# Side-chain replacements in a minibinder against a thioredoxin domain-containing protein

The target is a thioredoxin domain-containing protein from Campylobacterota.

Target sequence, possibly a single domain: MVERQPMPVSEYKNIKHNIGNGKPTILAFGMSHCYSCIAMSKVFAEVLKEHPEFQIYAIDGQKERIISRDIYKLKEMPTQIFFDAKGNEVFRHTGAYKKPVLDIILKKWGFV

Starting binder sequence: EKELEREDNEFDIDELKWFIGMLEKEIAVLEKNAESEEYRENLRFLKEKLRIARRILRRKIRAQ

Computed backbone of the complex, before any changes:
């Protein structure tokens, strides 16, 4: 039995160019020891296990404070920002939610 | 502890205020749900992060 793991953290500079590449993107901002952030990241990891081709990236919002505070203007974590295939932000959500809610959002914004 | 202080020392006063605000919000959420050891462990760590961030903020304000 494999214990569910949260997503590995990505560096924004390494994945930024994928935003708007013809595929939708999710940026999931969190920080260490934030229980809500870890819970949400585990839900995203479950999705990536079944859909490894999805552009879903975990960003350390404390370590990358310029990106989270100055560019995306986050006030809370966890926060997820959804981008369409052209790179436009179409939706953002603060807090954690379960996979059934995420599945509805993924269908709505063109991941499935 | 020392690694946490090292990271926060790179933050300016406005960045520290922003980060402290985020810590306070998550702590408040966890305190409402502190029924398990997992919540309590995370809560203790976040409170330590907050204590360190506040100490660094005070130091930088006094140095202005």
């Amino acid at each position: 039995m494999v214990e569910r793991q949260p997503m590995p953290v990505s560096e924004y500079k390494n994945i930024k160019h994928n935003i708007g590449n013809g595929k939708p993107t999710i940026l999931a901002f969190g920080m260490s020891h934030c229980y809500s952030c870890i819970a949400m990241s585990k839900v995203f990891a479950e999705v990536l296990k079944e859909h490894p081709e999805f552009q879903i990236y975990a960003i350390d919002g404390q370590k990358e404070r310029i990106i989270s505070r100055d560019i995306y203007k986050l006030k809370e974590m966890p926060t997820q920002i959804f981008f369409d295939a052209k790179g436009n932000e179409v939706f953002r959500h603060t807090g954690a939610y379960k996979k059934p809610v995420l599945d509805i959002i993924l269908k709505k914004w063109g991941f499935v | 502890e020392k690694e946490l202080e090292r990271e926060d020392n790179e933050f300016d006063i406005d960045e520290l205020k922003w980060f402290i605000g985020m810590l306070e919000k998550e702590i408040a959420v966890l305190e409402k749900n502190a029924e398990s050891e997992e919540y309590r462990e995370n809560l203790r760590f976040l409170k330590e992060k907050l204590r360190i961030a506040r100490r660094i903020l005070r130091r930088k304000i006094r140095a202005q």

All structures and binding outcomes here are predicted by a computer model, not measured.

1. What do F11V and F19S do to the starting binder, the first template? Result: Predicted affinity is about the same, and the template stays. Val11 keeps the contact with target Arg65. Where Phe19 rested against target Gln62, Ser19 hydrogen-bonds to Gln62 and Arg65, which may offset the loss of binder Glu15's salt bridge to Arg65.

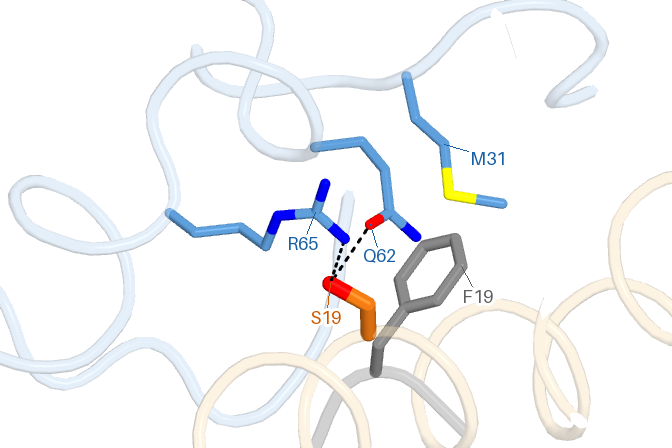
F19S, with the old side chain gray, the new one orange, and target Met31, Gln62 and Arg65 blue. Only one of the repeated predictions is pictured each time, with dashes for its possible hydrogen bonds; a bond that most other predictions lack is treated as absent in the text.

2. How does M22Q fare? Result: It underperforms in silico. Met22, on the binder's second helix, lies against the target loop of Lys75, Glu76 and Met77. The variant cannot be placed reliably, but a polar amide may suit this site less well than a hydrophobic chain.

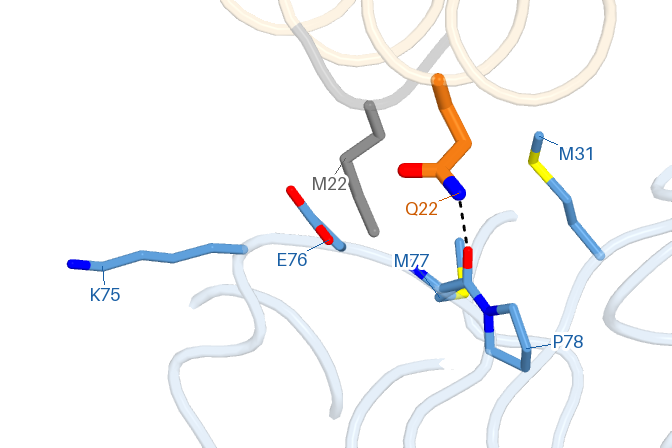
M22Q beside target Met31 and Lys75 to Pro78.

3. What follows from D14E? Result: Computed binding holds level, and the template is unchanged. Either acid only grazes target Arg69, so the extra length appears to add little.

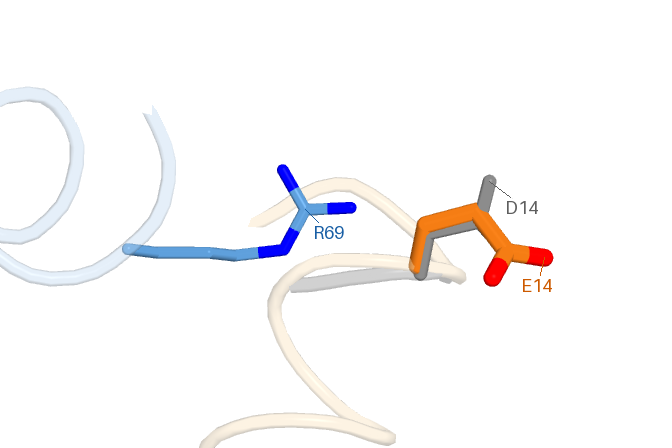
D14E near target Arg69.

4. What is the effect of E26K with L46Y? Result: The pair is predicted to weaken binding. In the template, Glu26 touches target Cys34 and hydrogen-bonds to the Tyr35 backbone, while Leu46 meets target His33. Charge reversal or added bulk could be responsible, but the variant's pose is too uncertain to tell.

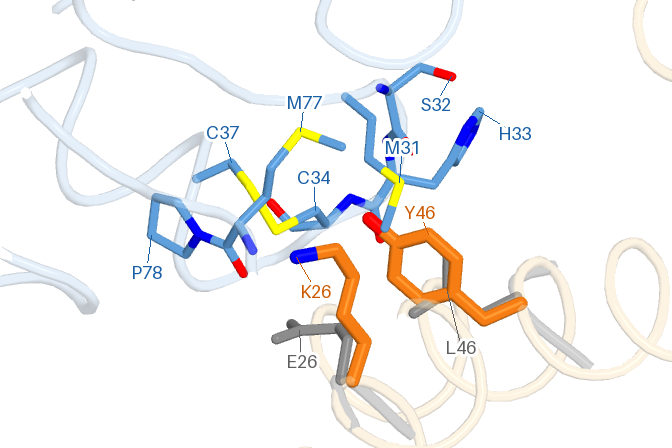
E26K and L46Y laid onto the template's pose, near target Met31, His33 and Cys34.

5. How does D14E behave alongside F19T? Result: Predicted affinity is lower. No dependable pose emerges, but D14E alone was neutral, which points to F19T. Threonine may reproduce neither phenylalanine's contact with target Gln62 nor serine's hydrogen bonds.

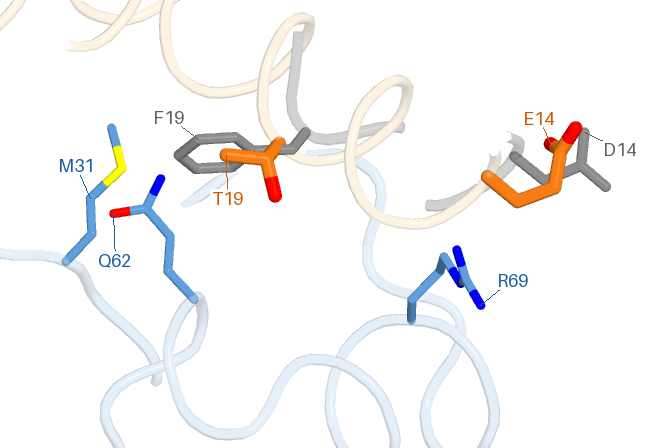
F19T and D14E with target Met31, Gln62 and Arg69.

6. What about L46V and K49R, on the third helix? Result: The variant is less likely to bind, by the model. The template's Leu46 touches target His33, and its Lys49 hydrogen-bonds to target Gln62. Both replacements keep the chemical class, so shape may matter, although the new contacts are unresolved.

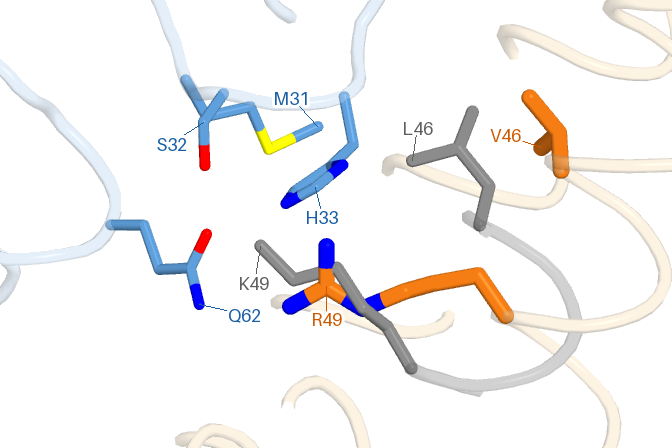
K49R and L46V near target Ser32, His33 and Gln62.

7. Do F19E and N42R shift the prediction? Result: Computed binding goes down. Charged side chains replace Phe19, beside target Gln62, and Asn42, beside target His33. Without a trustworthy structure or separate trials, neither can be singled out.

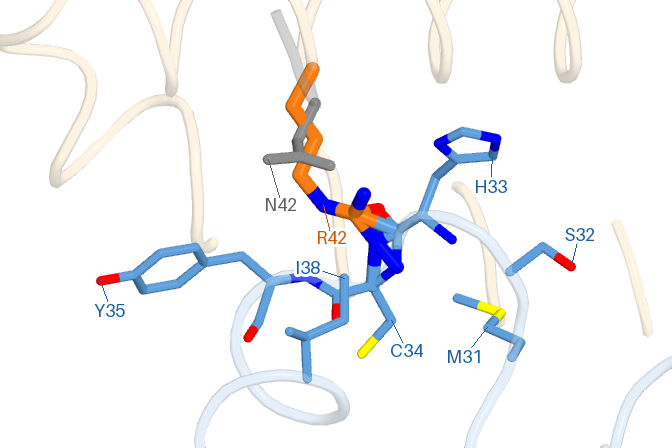
N42R with target His33, Cys34 and Tyr35.

8. How does M22I fare? Result: It outperforms the template in silico and is carried forward. Ile22 keeps methionine's contacts with target Lys75, Glu76 and Met77 and adds Met31, which binder Phe19 now also reaches. A better hydrophobic fit may outweigh the lost salt bridge between binder Lys25 and target Glu76.

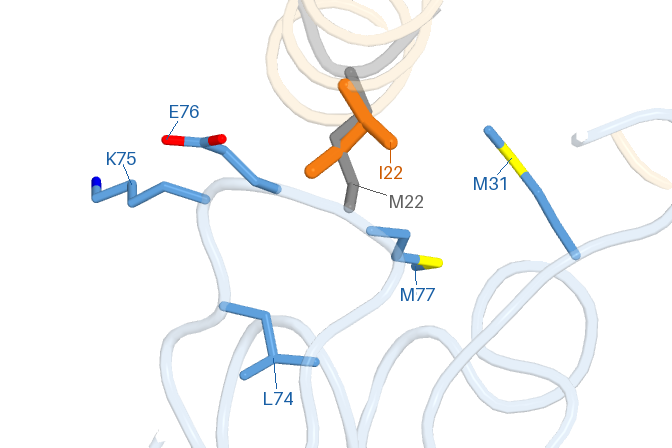
M22I beside target Met31 and Leu74 to Met77.

9. What does D8F do on the first helix? Result: Predicted affinity is much higher, and Phe8 joins the template. Asp8 hydrogen-bonded to target Gln62, which the ring merely brushes. Binder Glu7 gains contact with target Gln62, and binder Asn42 with target His33, but these small shifts do not explain so large a gain.

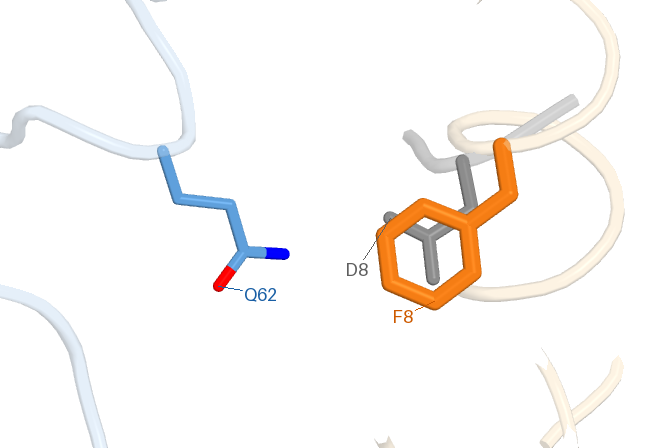
D8F near target Gln62.

10. What comes of Y39Q? Result: Predicted affinity is essentially unchanged, so Tyr39 stays. Both side chains lean on target Tyr35, suggesting that this contact needs no ring on the binder's side.

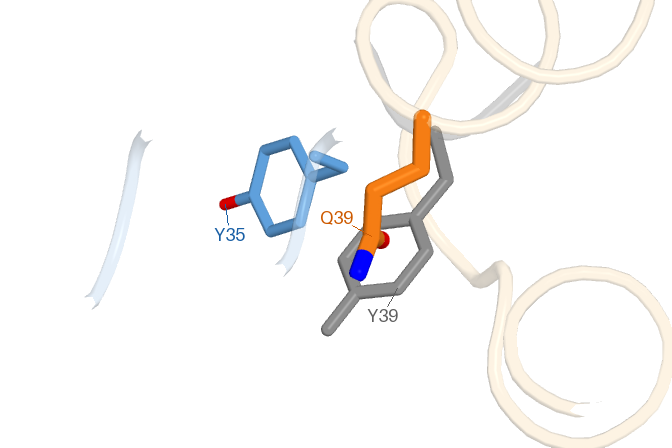
Y39Q beside target Tyr35.

11. How do K25H and N42T compare with the template? Result: Computed binding drops sharply. His25 still touches target Glu76 but lacks lysine's hydrogen bond to the Lys75 backbone. Thr42 retains target His33 but loses Tyr35. Either loss may contribute.

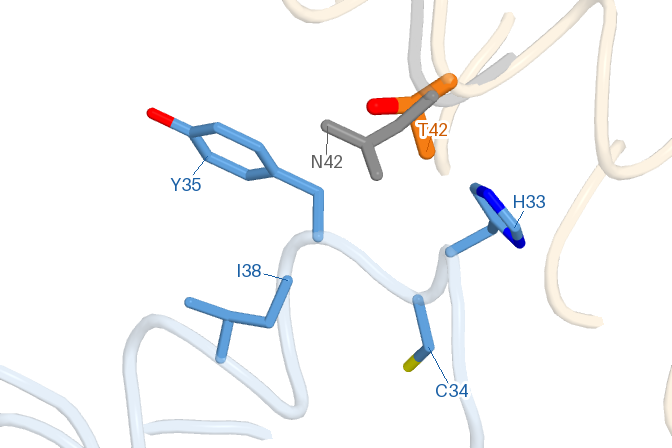
N42T with target His33, Cys34, Tyr35 and Ile38.

12. What happens with L23H and L30S? Result: Together they are predicted to weaken binding greatly. His23 sets a more polar group against target Met31, where leucine lay, and Ser30 gives up Leu30's contact with target Tyr35. Poorer hydrophobic contact at either site is a plausible cause.

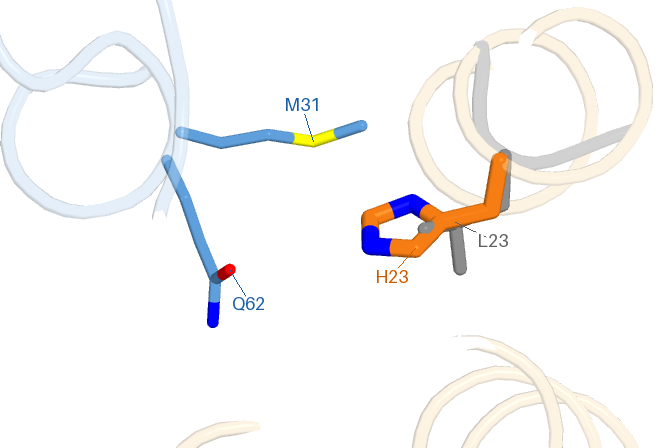
L23H near target Met31 and Gln62.

13. What is predicted for F11Y with E15R? Result: The variant is far less likely to bind, by the model. Tyr11 stays against target Arg65 and adds a hydrogen bond to the Gln62 backbone. Arg15 trades the salt bridge with target Arg65 for one with Asp70 and brings positive charge close to Arg69. Repulsion may contribute, though the replacements are not separated.

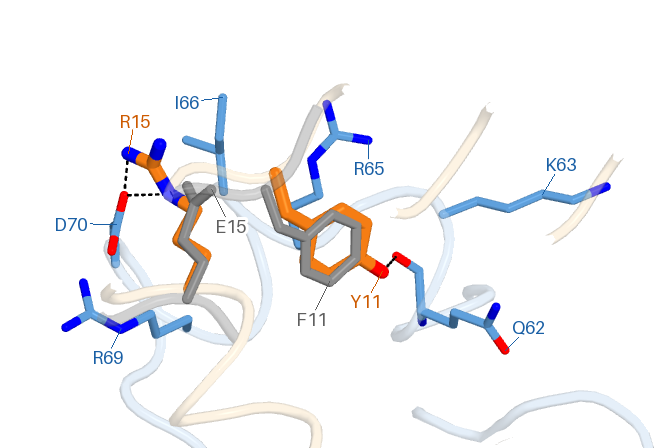
E15R and F11Y with target Gln62, Arg65, Arg69 and Asp70.

14. What does E15I do alone? Result: Predicted affinity falls. Ile15 still lies against target Arg65 and Arg69 but cannot form a salt bridge, and binder Glu10 loses its backbone hydrogen bond to Arg65. Negative charge at position 15 therefore seems useful.

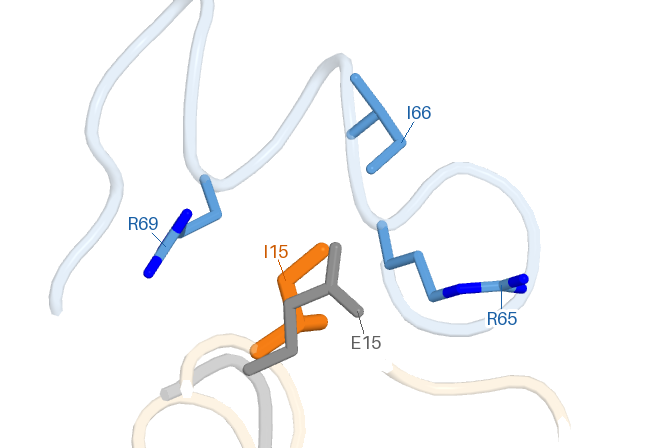
E15I beside target Arg65, Ile66 and Arg69.

15. How do E1S and F45M fare together? Result: Computed binding goes up, and both enter the template. Binder position 1 has no lasting target contact in either form, while Met45 meets target His33 as Phe45 did. The contacts leave the gain unexplained.

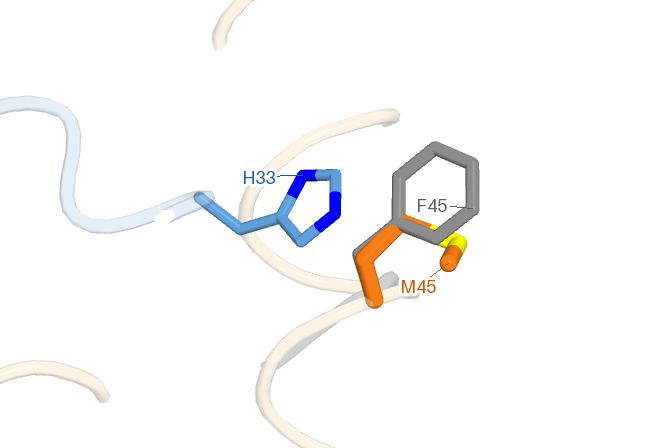
F45M next to target His33.

16. What follows from E15Q with K49S? Result: The pair underperforms by a wide margin in silico. Gln15 hydrogen-bonds to target Arg65 but loses the salt bridge and the Arg69 contact. Ser49 loses lysine's hydrogen bonds to target Ser32 and Gln62, probably for lack of reach. Both losses could matter.

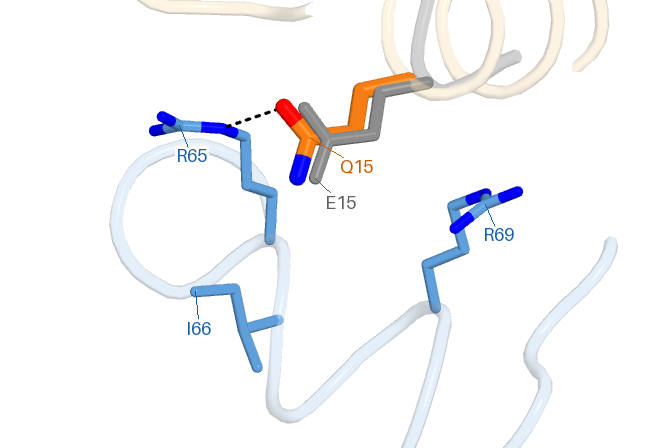
E15Q with target Arg65, Ile66 and Arg69.

17. What if L30A accompanies Y39Q? Result: The pair is predicted to strengthen binding and is carried forward. Both smaller side chains still touch target Tyr35, and binder Glu26 gains contact with target Met31 and Ser36. Less bulk may let the helix settle more favorably. Y39Q was neutral on an earlier template, hinting at a role for Ala30 or the combination.

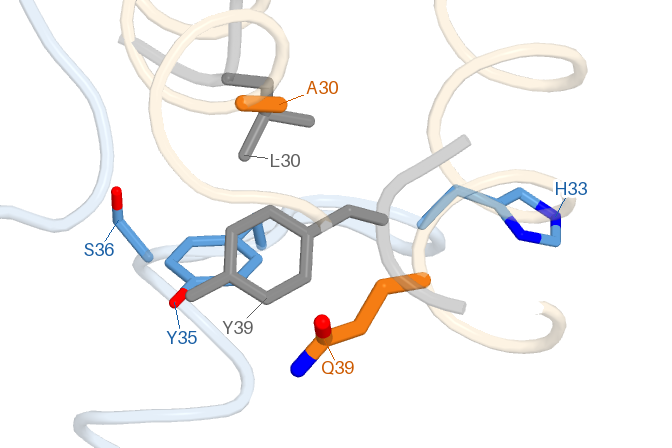
L30A and Y39Q near target His33, Tyr35 and Ser36.

18. What is the effect of L4S with I22H? Result: Predicted affinity is far lower. Ser4 hydrogen-bonds to target Gln62, which Leu4 only skimmed. His22 meets the same target loop as Ile22, but binder Trp18 loses target Met77 and binder Lys25 loses target Glu76. A penalty for polarity at position 22 would agree with M22Q, although this trial does not isolate it.

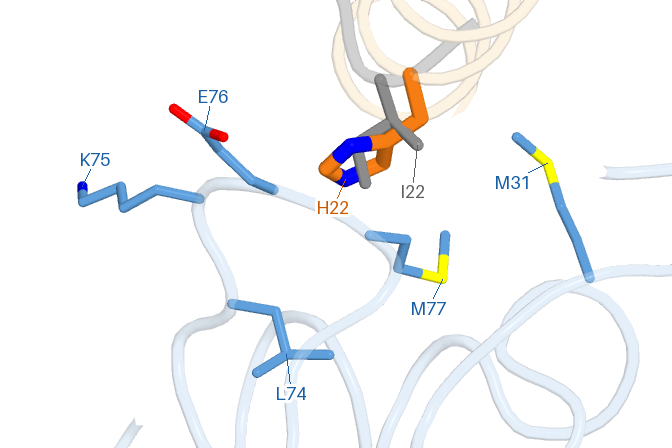
I22H beside target Met31 and Leu74 to Met77.

19. How does L46T compare? Result: Computed binding stays about level, and Leu46 remains. Threonine exchanges leucine's packing against target Met31 and His33 for a hydrogen bond to the His33 backbone, apparently an even trade.

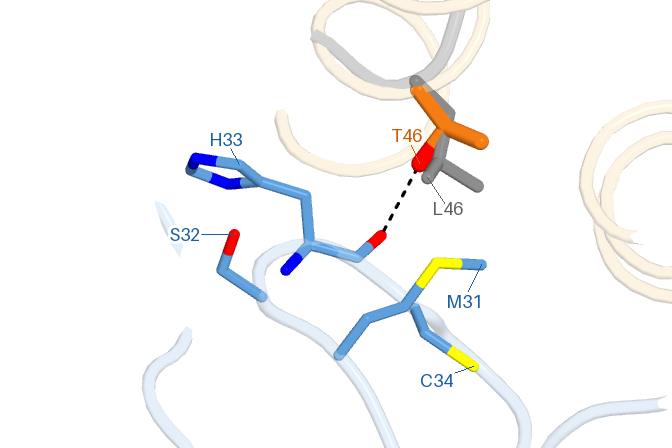
L46T with target Met31 to Cys34.

The best design overall is the template from trial 17, carrying E1S, D8F, M22I, L30A, Y39Q and F45M. Its predicted affinity is far higher than the starting binder's, and its interface is modelled with confidence.

Final binder sequence: SKELEREFNEFDIDELKWFIGILEKEIAVAEKNAESEEQRENLRMLKEKLRIARRILRRKIRAQ

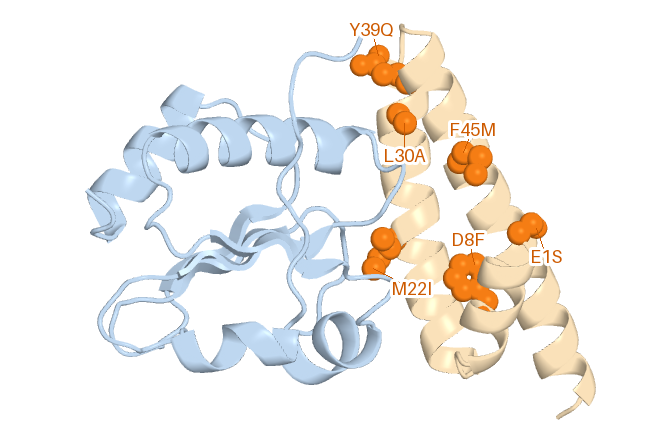
The final complex, with the target pale blue, the binder pale orange and side chains that differ from the start as orange spheres.

The predictions favor an interface carried by the binder's second helix. Position 15 is best served by an acid facing target Arg65 and Arg69, and position 22 by a hydrophobic side chain, isoleucine above all those tried, against target Lys75 to Met77. Binder Trp18, never varied, spans these two patches and hydrogen-bonds to the backbone of target Leu74. The binder's hydrophobic Phe19 and Leu23 cover target Met31, its Lys25 pairs with target Glu76, and its Glu26 hydrogen-bonds to target Tyr35 and Ser36.

On the third helix, the favored design surrounds target His33 with Asn42, Met45 and Leu46, where threonine also serves, and the long Lys49 reaches target Ser32 and Gln62. Binder Ala30 and Gln39 suffice against target Tyr35. Phenylalanine is strongly preferred to aspartate at binder position 8, for unclear reasons.

The predictions argue most directly against a polar residue at binder position 22 and against removing the acid at 15. Paired replacements also suggest, less surely, avoiding threonine at 19, a polar side chain at 23, a positive charge at 26 and the loss of lysine at 25 or 49.